# Fitting an antibody to HrpB1/HrpK

How does an antibody grip a helical surface where oily side chains lie among charged ones? Covering the oily groups releases water, but burying a charge is costly unless it finds a partner. This site on the Burkholderia type III secretion protein HrpB1/HrpK poses that problem.

Target: MMELLTELPADAPAMAQAIIEHIEANELDEAEALLARMHDVYPETREVHVFAVTIALVRGRPHEAWQIVNGLPDDRAPELKAICLKVLDDPSWHGYATAHEDSTDPYVRLAMRRLLERD

Starting antibody Fv: VH: EVQLVESGGGLVQPGGSLRLSCAASGFTLSLSIVHWVRQAPGKGLEWVAYIRVKEGSTDYADSVKGRFTISADTSKNTAYLQMNSLRAEDTAVYYCARSFQYRWLFPFNGNIYWGQGTLVTVSS VL: DIQMTQSPSSLSASVGDRVTITCRASQDIGYLLAWYQQKPGKAPKLLIYSTDRLASGVPSRFSGSGSGTDFTLTISSLQPEDFATYYCQQEDFTPWTFGQGTKVEIK

Predicted starting complex, target first:
């Protein structure tokens, strides 16, 4: 997930930013439409799941969010899996988060520590 | 256009009360963490309070706990800071600022918005 | 709470100089570190977010680097309009915490 985000083609960062702005404005149909276009123009971005998961969570559809990521290999998007499980009240989220809170991947480490709220 | 506008500052006596407002446009507060940050004359930036608007969870700096209350009204897209039992050391410019609730999932998103501030002076 | 320590607290430099300001966090904050510029009487202006990403409209002479606990703001060739106070801010955890500021004065 993070390597793909940091390596998006030039036009893809602008599309990614616009998707987030639609989400922030609660324009979720527009966010989904632009996400689909980004995947069509830049097929490699189909490996990026954070937008689809976030849209599903904002819609109040955490089971749909989980379906997006639950079939991925164990080392793919562990932060997205953990947040989906937490929203679903699946107690495995906590063990999952503590297992990755010291990850060498800074994006995974941040996400897990944020889920744990380690103040 | 994204905008945060603070209002409600002014001159107040020690022990008095004020309510600050932070009106948002161009985004929905329901997906926001709203922060109040203050700056006393000639001093640095000091975090005061936040609210995670969707969950309603709040936290406060020790210097204001029990005296200040942060709240939000999503129907008006506005956050508030109720300041009671004001002291001279609360004199500052008060800024509201906003971060996206899921900011930590989106490292390329720098949409952290600040208002222009409202001055609160606590003096007899 | 996470403490942010900036260095130096002030500096004087000439137009064209390379200026470096450092920020240390009391614990690992990952990459969510922001830099702000503030001029007297104005709100803080975001310069850098996520350690090294320029905010919209910020000149390319500003750059950020670092990770974990140690972070740096660099101005590659100081301009007269860069006279200001600079703050680092951790954005990883709530509550937000800020460095004490670095005042940059033109010699």
């Amino acid at each position: 997930m993070m390597e793909l985000l940091t390596e998006l083609p030039a036009d893809a960062p602008a599309m990614a930013q616009a998707i987030i702005e639609h989400i922030e404005a609660n324009e979720l149909d527009e966010a989904e439409a632009l996400l689909a276009r980004m995947h069509d123009v830049y097929p490699e971005t189909r490996e990026v799941h954070v937008f689809a998961v976030t849209i599903a969570l904002v819609r109040g559809r955490p089971h749909e969010a989980w379906q997006i990521v639950n079939g991925l290999p164990d080392d793919r998007a562990p932060e997205l899996k953990a947040i989906c499980l937490k929203v679903l009240d699946d107690p495995s989220w906590h063990g999952y988060a503590t297992a990755h809170e010291d990850s060498t991947d800074p994006y995974v480490r941040l996400a897990m520590r944020r889920l744990l709220e380690r103040d | 256009e994204v905008q945060l506008v603070e209002s409600g500052g002014g001159l107040v006596q020690p022990g008095g009360s004020l309510r600050l407002s932070c009106a948002a446009s161009g985004f929905t507060l329901s997906l926001s963490i709203v922060h109040w940050v203050r700056q006393a004359p000639g001093k640095g930036l000091e975090w005061v309070a936040y609210i995670r608007v969707k969950e309603g969870s709040t936290d406060y700096a020790d210097s204001v706990k029990g005296r200040f209350t942060i709240s939000a009204d999503t129907s008006k897209n506005t956050a508030y800071l109720q300041m009671n039992s004001l002291r001279a050391e609360d004199t500052a410019v008060y800024y509201c600022a906003r971060s996206f609730q899921y900011r930590w999932l989106f490292p390329f998103n720098g949409n952290i918005y600040w208002g222009q501030g409202t001055l609160v002076t606590v003096s007899s | 709470d996470i403490q942010m320590t900036q260095s130096p607290s002030s500096l004087s430099a000439s137009v064209g100089d390379r200026v470096t300001i450092t920020c240390r966090a009391s614990q690992d904050i990952g990459y969510l570190l922001a830099w702000y510029q503030q001029k007297p009487g104005k709100a803080p202006k975001l310069l850098i977010y996520s350690t090294d990403r320029l905010a919209s409209g910020v000149p390319s002479r500003f750059s950020g680097s670092g990770s974990g606990t140690d972070f740096t703001l660099t101005i590659s060739s100081l301009q007269p309009e860069d006279f200001a106070t600079y703050y680092c801010q951790q954005e990883d955890f709530t509550p937000w915490t800020f460095g004490q500021g670095t005042k940059v004065e033109i010699k």

Every structure and outcome here is computed, a presumably sensible guess rather than a measurement. Numbering runs sequentially along each chain. Antibody residues are marked heavy or light, and all others belong to the target.

## Heavy Thr28 to Ile, heavy Tyr102 to Leu

Q: True or false: these substitutions would outperform the starting design?

A: False, a near tie is predicted, so the starting design stays. Heavy Ile28, in CDR-H1, keeps the backbone hydrogen bond to Glu24 and contact with Asn26, but leaves Ala25. In CDR-H3, heavy Tyr102 rests against Thr54 and Ile83, whereas leucine only grazes Thr54. Either these losses matter little or the substitutions offset each other.

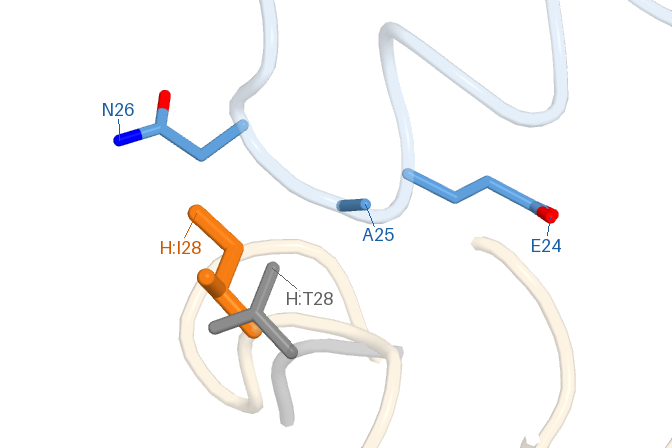
Heavy Thr28 to Ile beside Glu24, Ala25 and Asn26, with the old side chain gray, the new orange and target residues blue. Dashes in these pictures mark polar contacts in a single prediction; only those that persist from model to model count as bonds in the text.

## Heavy Arg52 to Glu, heavy Phe100 to Lys

Q: How does this candidate bind compared with the starting design?

A: Far more weakly, by prediction, and it is dropped. Glutamate might relieve repulsion between heavy Arg52 and Arg114, while lysine puts charge where heavy Phe100 covers Ile20, Ile23 and Glu24. Losing that oily cover could be costly, but the candidate's placement is too uncertain to tell.

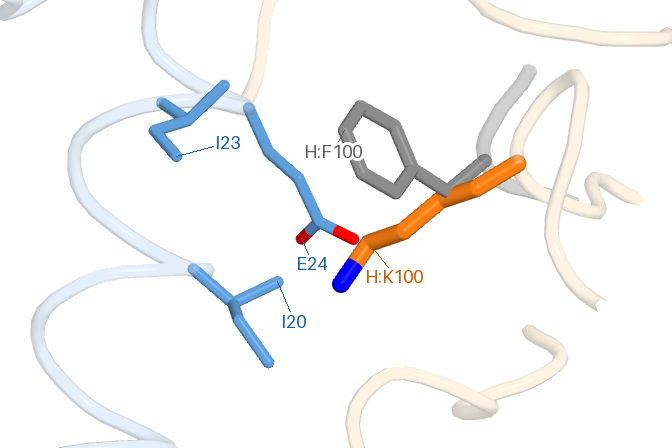
Heavy Phe100 to Lys, overlaid on the earlier pose, near Ile20, Ile23 and Glu24.

## Heavy Thr28 to Ile, light Gly30 to Ile

Q: Before we order this pair, does it hurt binding?

A: No, it is predicted to help, making this the best design so far. Heavy Ile28 preserves threonine's contacts. In CDR-L1, where glycine has no lasting partner, light Ile30 meets Pro106, Arg109, Leu110 and Arg113. This added packing plausibly contributes, though heavy Arg52 also gains a salt bridge to Asp119.

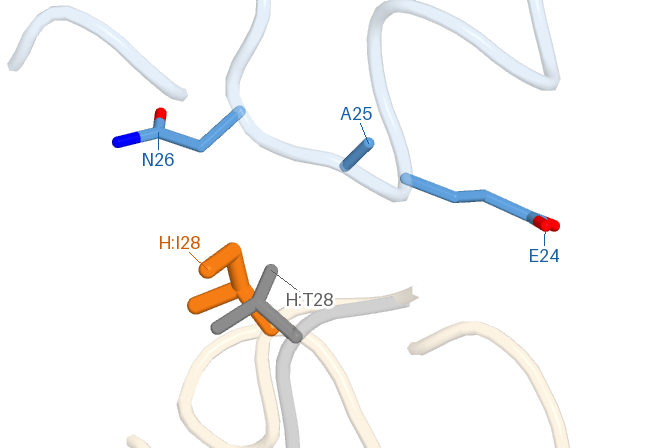
Heavy Thr28 to Ile with Glu24, Ala25 and Asn26.

## Heavy Phe108 to Val, light Ile30 to Val

Q: Do these valines bring stronger binding than the best design so far?

A: No, modelled binding weakens, and neither is kept. Heavy Phe108 spans Met2, Leu5, Ala16, Ile20 and Phe51, while valine merely brushes Ala16, Gln17 and Ile20. Light Val30 loses Arg109 and Arg113. Both side chains seem too short for their patches.

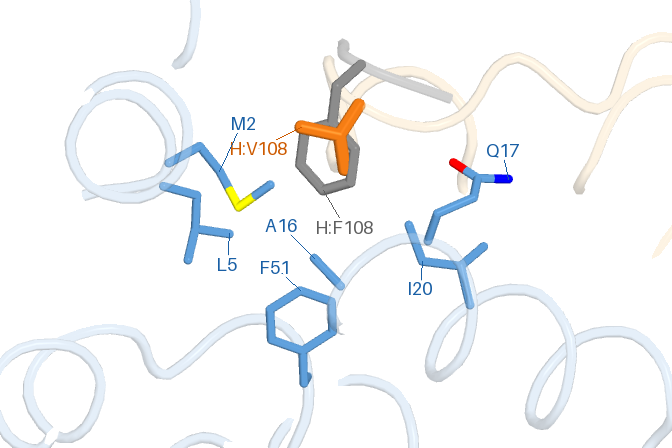
Heavy Phe108 to Val among Met2, Leu5, Ala16, Ile20 and Phe51.

## Heavy Arg98 to Asn, heavy Pro107 to Met

Q: Is binding gained or reduced with these CDR-H3 substitutions?

A: Greatly reduced in the prediction, so both are discarded. Neutral asparagine cannot replace heavy Arg98's salt bridge to Glu24. Heavy Met107 trades proline's contacts with Met2 and Tyr107 for Met1, and may loosen the loop. Heavy Ile28 and heavy Leu31 also leave Glu24, suggesting a wider shift.

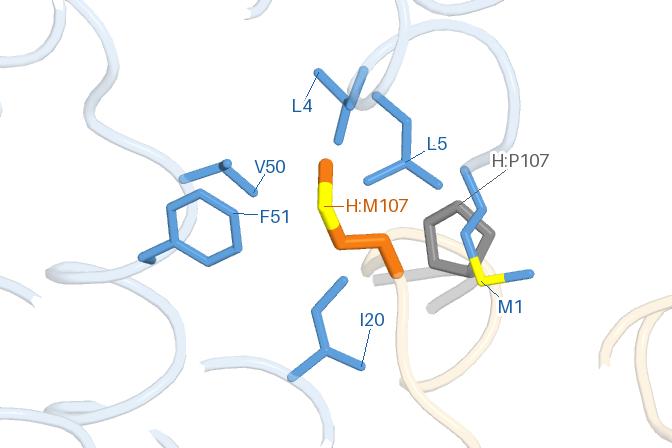
Heavy Pro107 to Met, with the old binder overlaid on the new pose, near Met1, Leu4 and Leu5.

## Heavy Trp104 to Phe, light Thr94 to Ser

Q: Is binding enhanced in this candidate?

A: Yes, computed binding improves, and both substitutions carry forward. Heavy Phe104 keeps Ala111 and Arg114 but here gives up tryptophan's contacts with Ile83, Leu110 and Leu115, while heavy Leu105 gains Leu80. Light Ser94, in CDR-L3, hydrogen-bonds to Glu117 just as threonine does. The contacts do not readily explain the improvement.

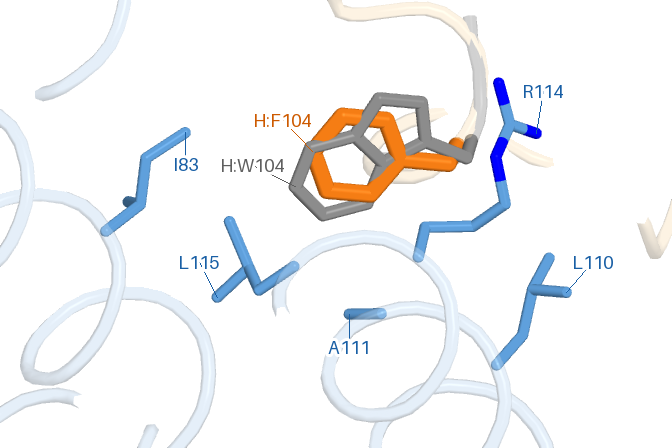
Heavy Trp104 to Phe among Ile83, Leu110, Ala111, Arg114 and Leu115.

## Heavy Phe108 to Ile, light Leu32 to Ala

Q: True or false: this candidate would outperform the best design so far?

A: True, as modelled, and it takes that place. Heavy Ile108 keeps Leu5 and Ile20, exchanging the ring's other contacts for Thr6 and a backbone hydrogen bond to Gln17. Light Ala32 largely withdraws from Leu110, and light Asp28 gains a salt bridge to Arg113. Isoleucine may offer reach that valine lacks, but neither substitution can be credited alone.

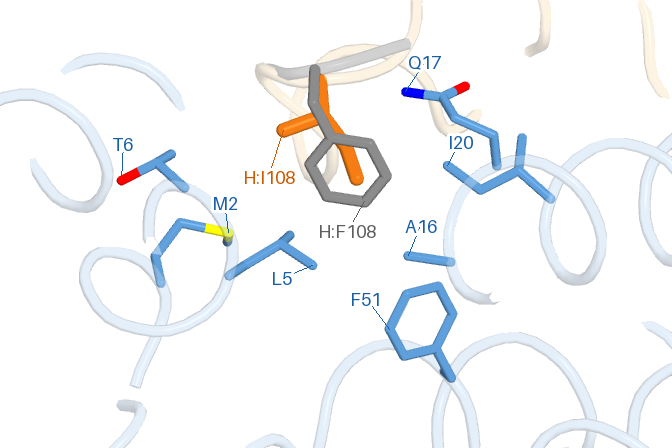
Heavy Phe108 to Ile beside Leu5, Thr6, Gln17 and Ile20.

## Heavy Ile28 to Tyr, heavy Phe100 to Lys

Q: How does binding compare once these substitutions are added?

A: It is predicted to be far weaker, so neither stays. Heavy Tyr28 loses the backbone hydrogen bond to Glu24. Heavy Lys100 forms a salt bridge with Glu24 and a backbone hydrogen bond to Arg114, but abandons Ile23 and Thr54. The new polar bonds apparently cannot repay these losses.

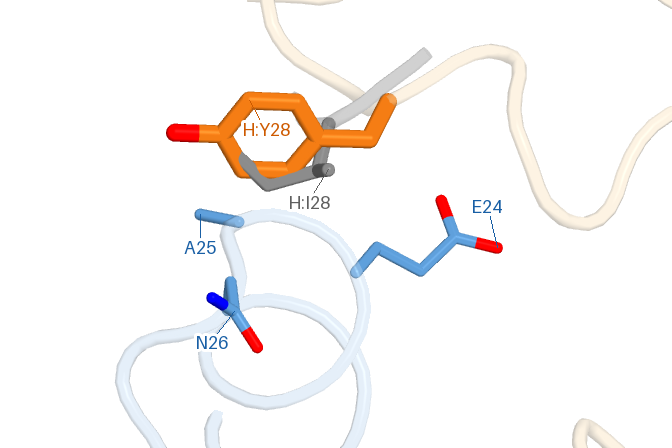
Heavy Ile28 to Tyr beside Glu24, Ala25 and Asn26.

## Heavy Ile108 to Val, light Ser94 to Thr

Q: Before this pair goes on the order sheet, does it harm binding?

A: Yes, predicted binding suffers, and the pair is dropped. Light Thr94 preserves the hydrogen bonds to Glu117. Heavy Val108 touches Met2 but loses Leu5, Thr6, Gln17 and Ile20, again suggesting that valine is too small.

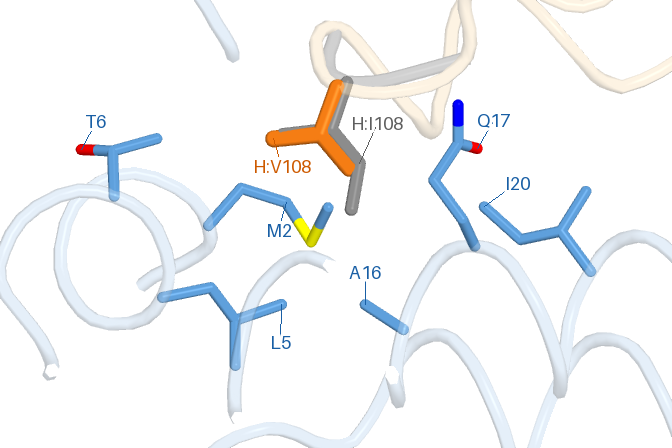
Heavy Ile108 to Val near Met2, Leu5, Thr6, Gln17 and Ile20.

## Heavy Phe106 to Asp, light Tyr49 to Ser

Q: Do these substitutions bring about stronger binding?

A: No, computed binding weakens sharply, and both are set aside. Heavy Phe106 nestles among Ile20, Val50, Phe51 and Thr54. Aspartate pairs with Arg114 instead, probably because that largely nonpolar patch cannot accommodate charge. In the framework, light Ser49 loses only a glancing contact with Gln17.

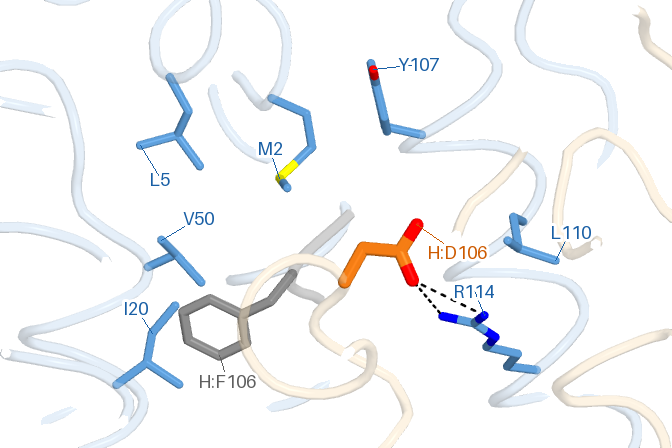
Heavy Phe106 to Asp with Ile20, Val50 and Arg114.

## Heavy Phe104 to His, light Ser94 to Ile

Q: Is binding gained or reduced here?

A: Reduced, by prediction, so the best design so far stands. The more polar heavy His104 holds Ala111 and Arg114 but loses Leu115, which phenylalanine now reaches. Light Ile94 has no hydroxyl and forfeits both side-chain and backbone hydrogen bonding to Glu117. Heavy Arg52 also loses a salt bridge to Glu117. Either substitution could be responsible.

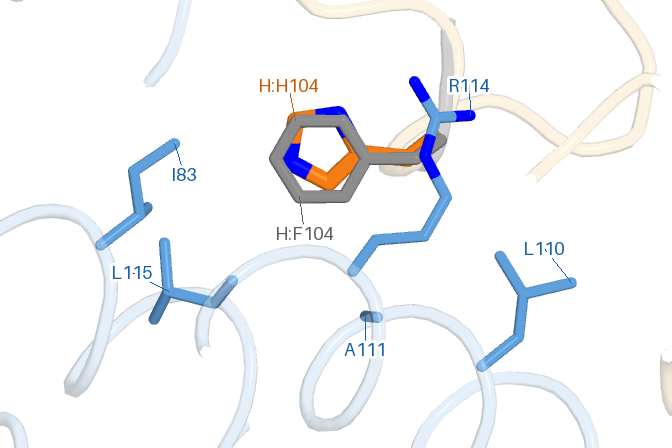
Heavy Phe104 to His beside Ala111, Arg114 and Leu115.

## Heavy Ser57 to Gln, heavy Phe100 to His

Q: Does this pair enhance binding?

A: No, modelled binding is diminished, and neither is retained. In CDR-H2, heavy Gln57 leans on Asp119, which serine only skims. Heavy His100 hydrogen-bonds to Glu24 but leaves Ile23 and Thr54, while CDR-H1 loses contacts with Glu24. As with lysine, polarity seems a poor exchange for phenylalanine's packing.

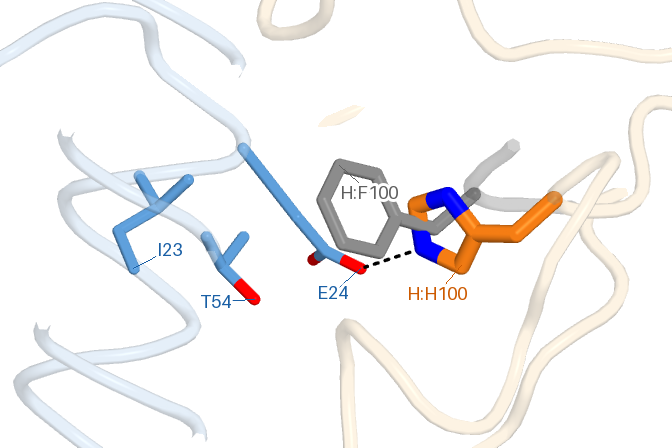
Heavy Phe100 to His near Ile23, Glu24 and Thr54.

## Heavy Phe106 to Trp, heavy Pro107 to Ser

Q: True or false: this candidate would beat the best design so far?

A: False, it is expected to bind far worse and is dropped. Heavy Trp106 keeps phenylalanine's partners, adding Ile23 and a hydrogen bond to Glu24, and heavy Ser107 still meets Tyr107. Yet heavy Ile28 and heavy Leu31 lose Glu24. A bulkier ring or a more flexible loop may displace CDR-H1.

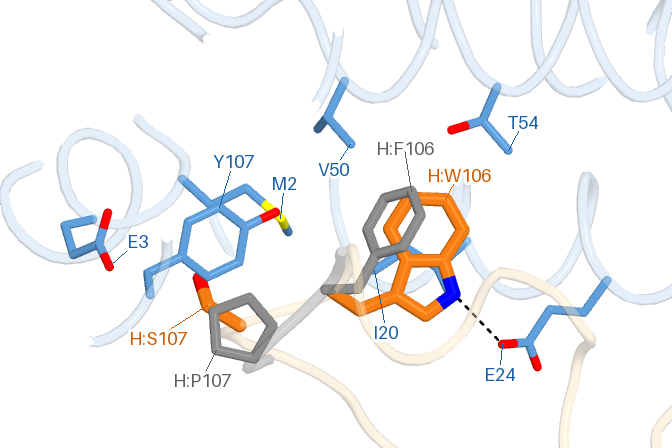
Heavy Phe106 to Trp and heavy Pro107 to Ser near Ile20, Glu24, Val50, Thr54 and Tyr107.

## Heavy Phe106 to Asp, light Phe93 to Tyr

Q: How does this candidate compare with the best design so far?

A: Its predicted binding is far weaker, and it is not kept. Light Tyr93 retains Arg113 and Glu117 and adds Arg114. Heavy Asp106 again deserts the oily patch for Arg114, and heavy Arg52 loses its salt bridges to Glu117 and Asp119. Aspartate, present in both this candidate and an earlier steep decline, is the likelier cause.

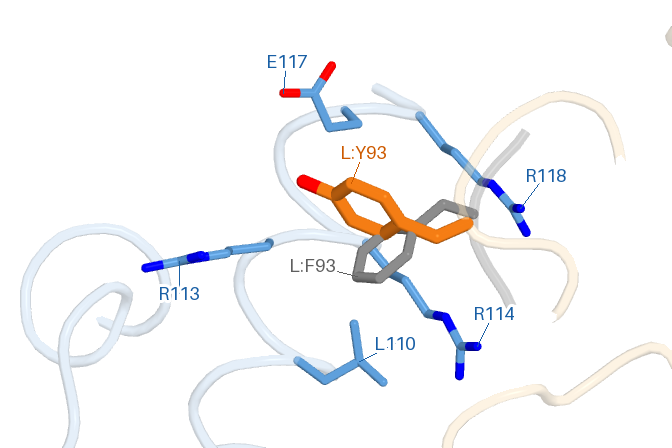
Light Phe93 to Tyr beside Arg113, Arg114 and Glu117.

## What this target wants

The best design overall, predicted to bind far better than the start, combines heavy Thr28 to Ile, heavy Trp104 to Phe and heavy Phe108 to Ile with light Gly30 to Ile, light Leu32 to Ala and light Thr94 to Ser.

Final design: VH: EVQLVESGGGLVQPGGSLRLSCAASGFILSLSIVHWVRQAPGKGLEWVAYIRVKEGSTDYADSVKGRFTISADTSKNTAYLQMNSLRAEDTAVYYCARSFQYRFLFPINGNIYWGQGTLVTVSS VL: DIQMTQSPSSLSASVGDRVTITCRASQDIIYALAWYQQKPGKAPKLLIYSTDRLASGVPSRFSGSGSGTDFTLTISSLQPEDFATYYCQQEDFSPWTFGQGTKVEIK

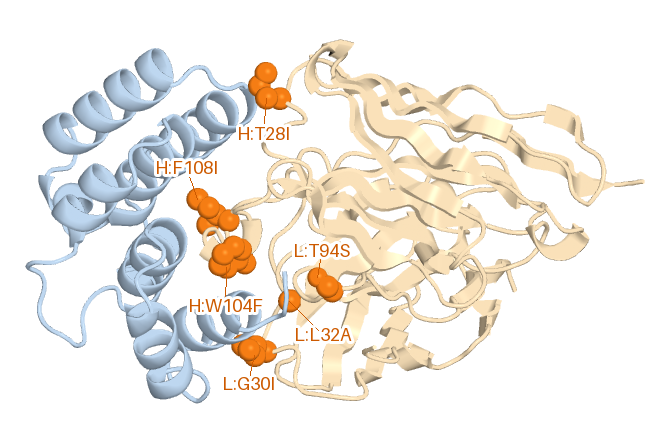
The final complex, with the target pale blue, the binder pale orange and side chains changed from the start as orange spheres.

Because substitutions come in pairs, preferences at single positions are inferences. The predictions favor a hydrophobic CDR-H3: heavy Phe100 against Ile23 and Thr54, heavy Phe104 against Ala111 and Leu115, heavy Phe106 against Val50 and Phe51, and heavy Ile108 against Leu5 and Ile20, with heavy Pro107 perhaps bracing the loop. Light Ile30 extends the packing to Pro106 and Leu110.

Around that core, they favor polar partners for the target's acids: heavy Arg98 and the backbone of heavy Ile28 for Glu24, a small hydroxyl side chain at light position 94 for Glu117, and heavy Arg52 for Glu117 and Asp119. They disfavor charged or polar replacements for the core phenylalanines, valine at heavy position 108, and new contacts that cost CDR-H1 its hold on Glu24.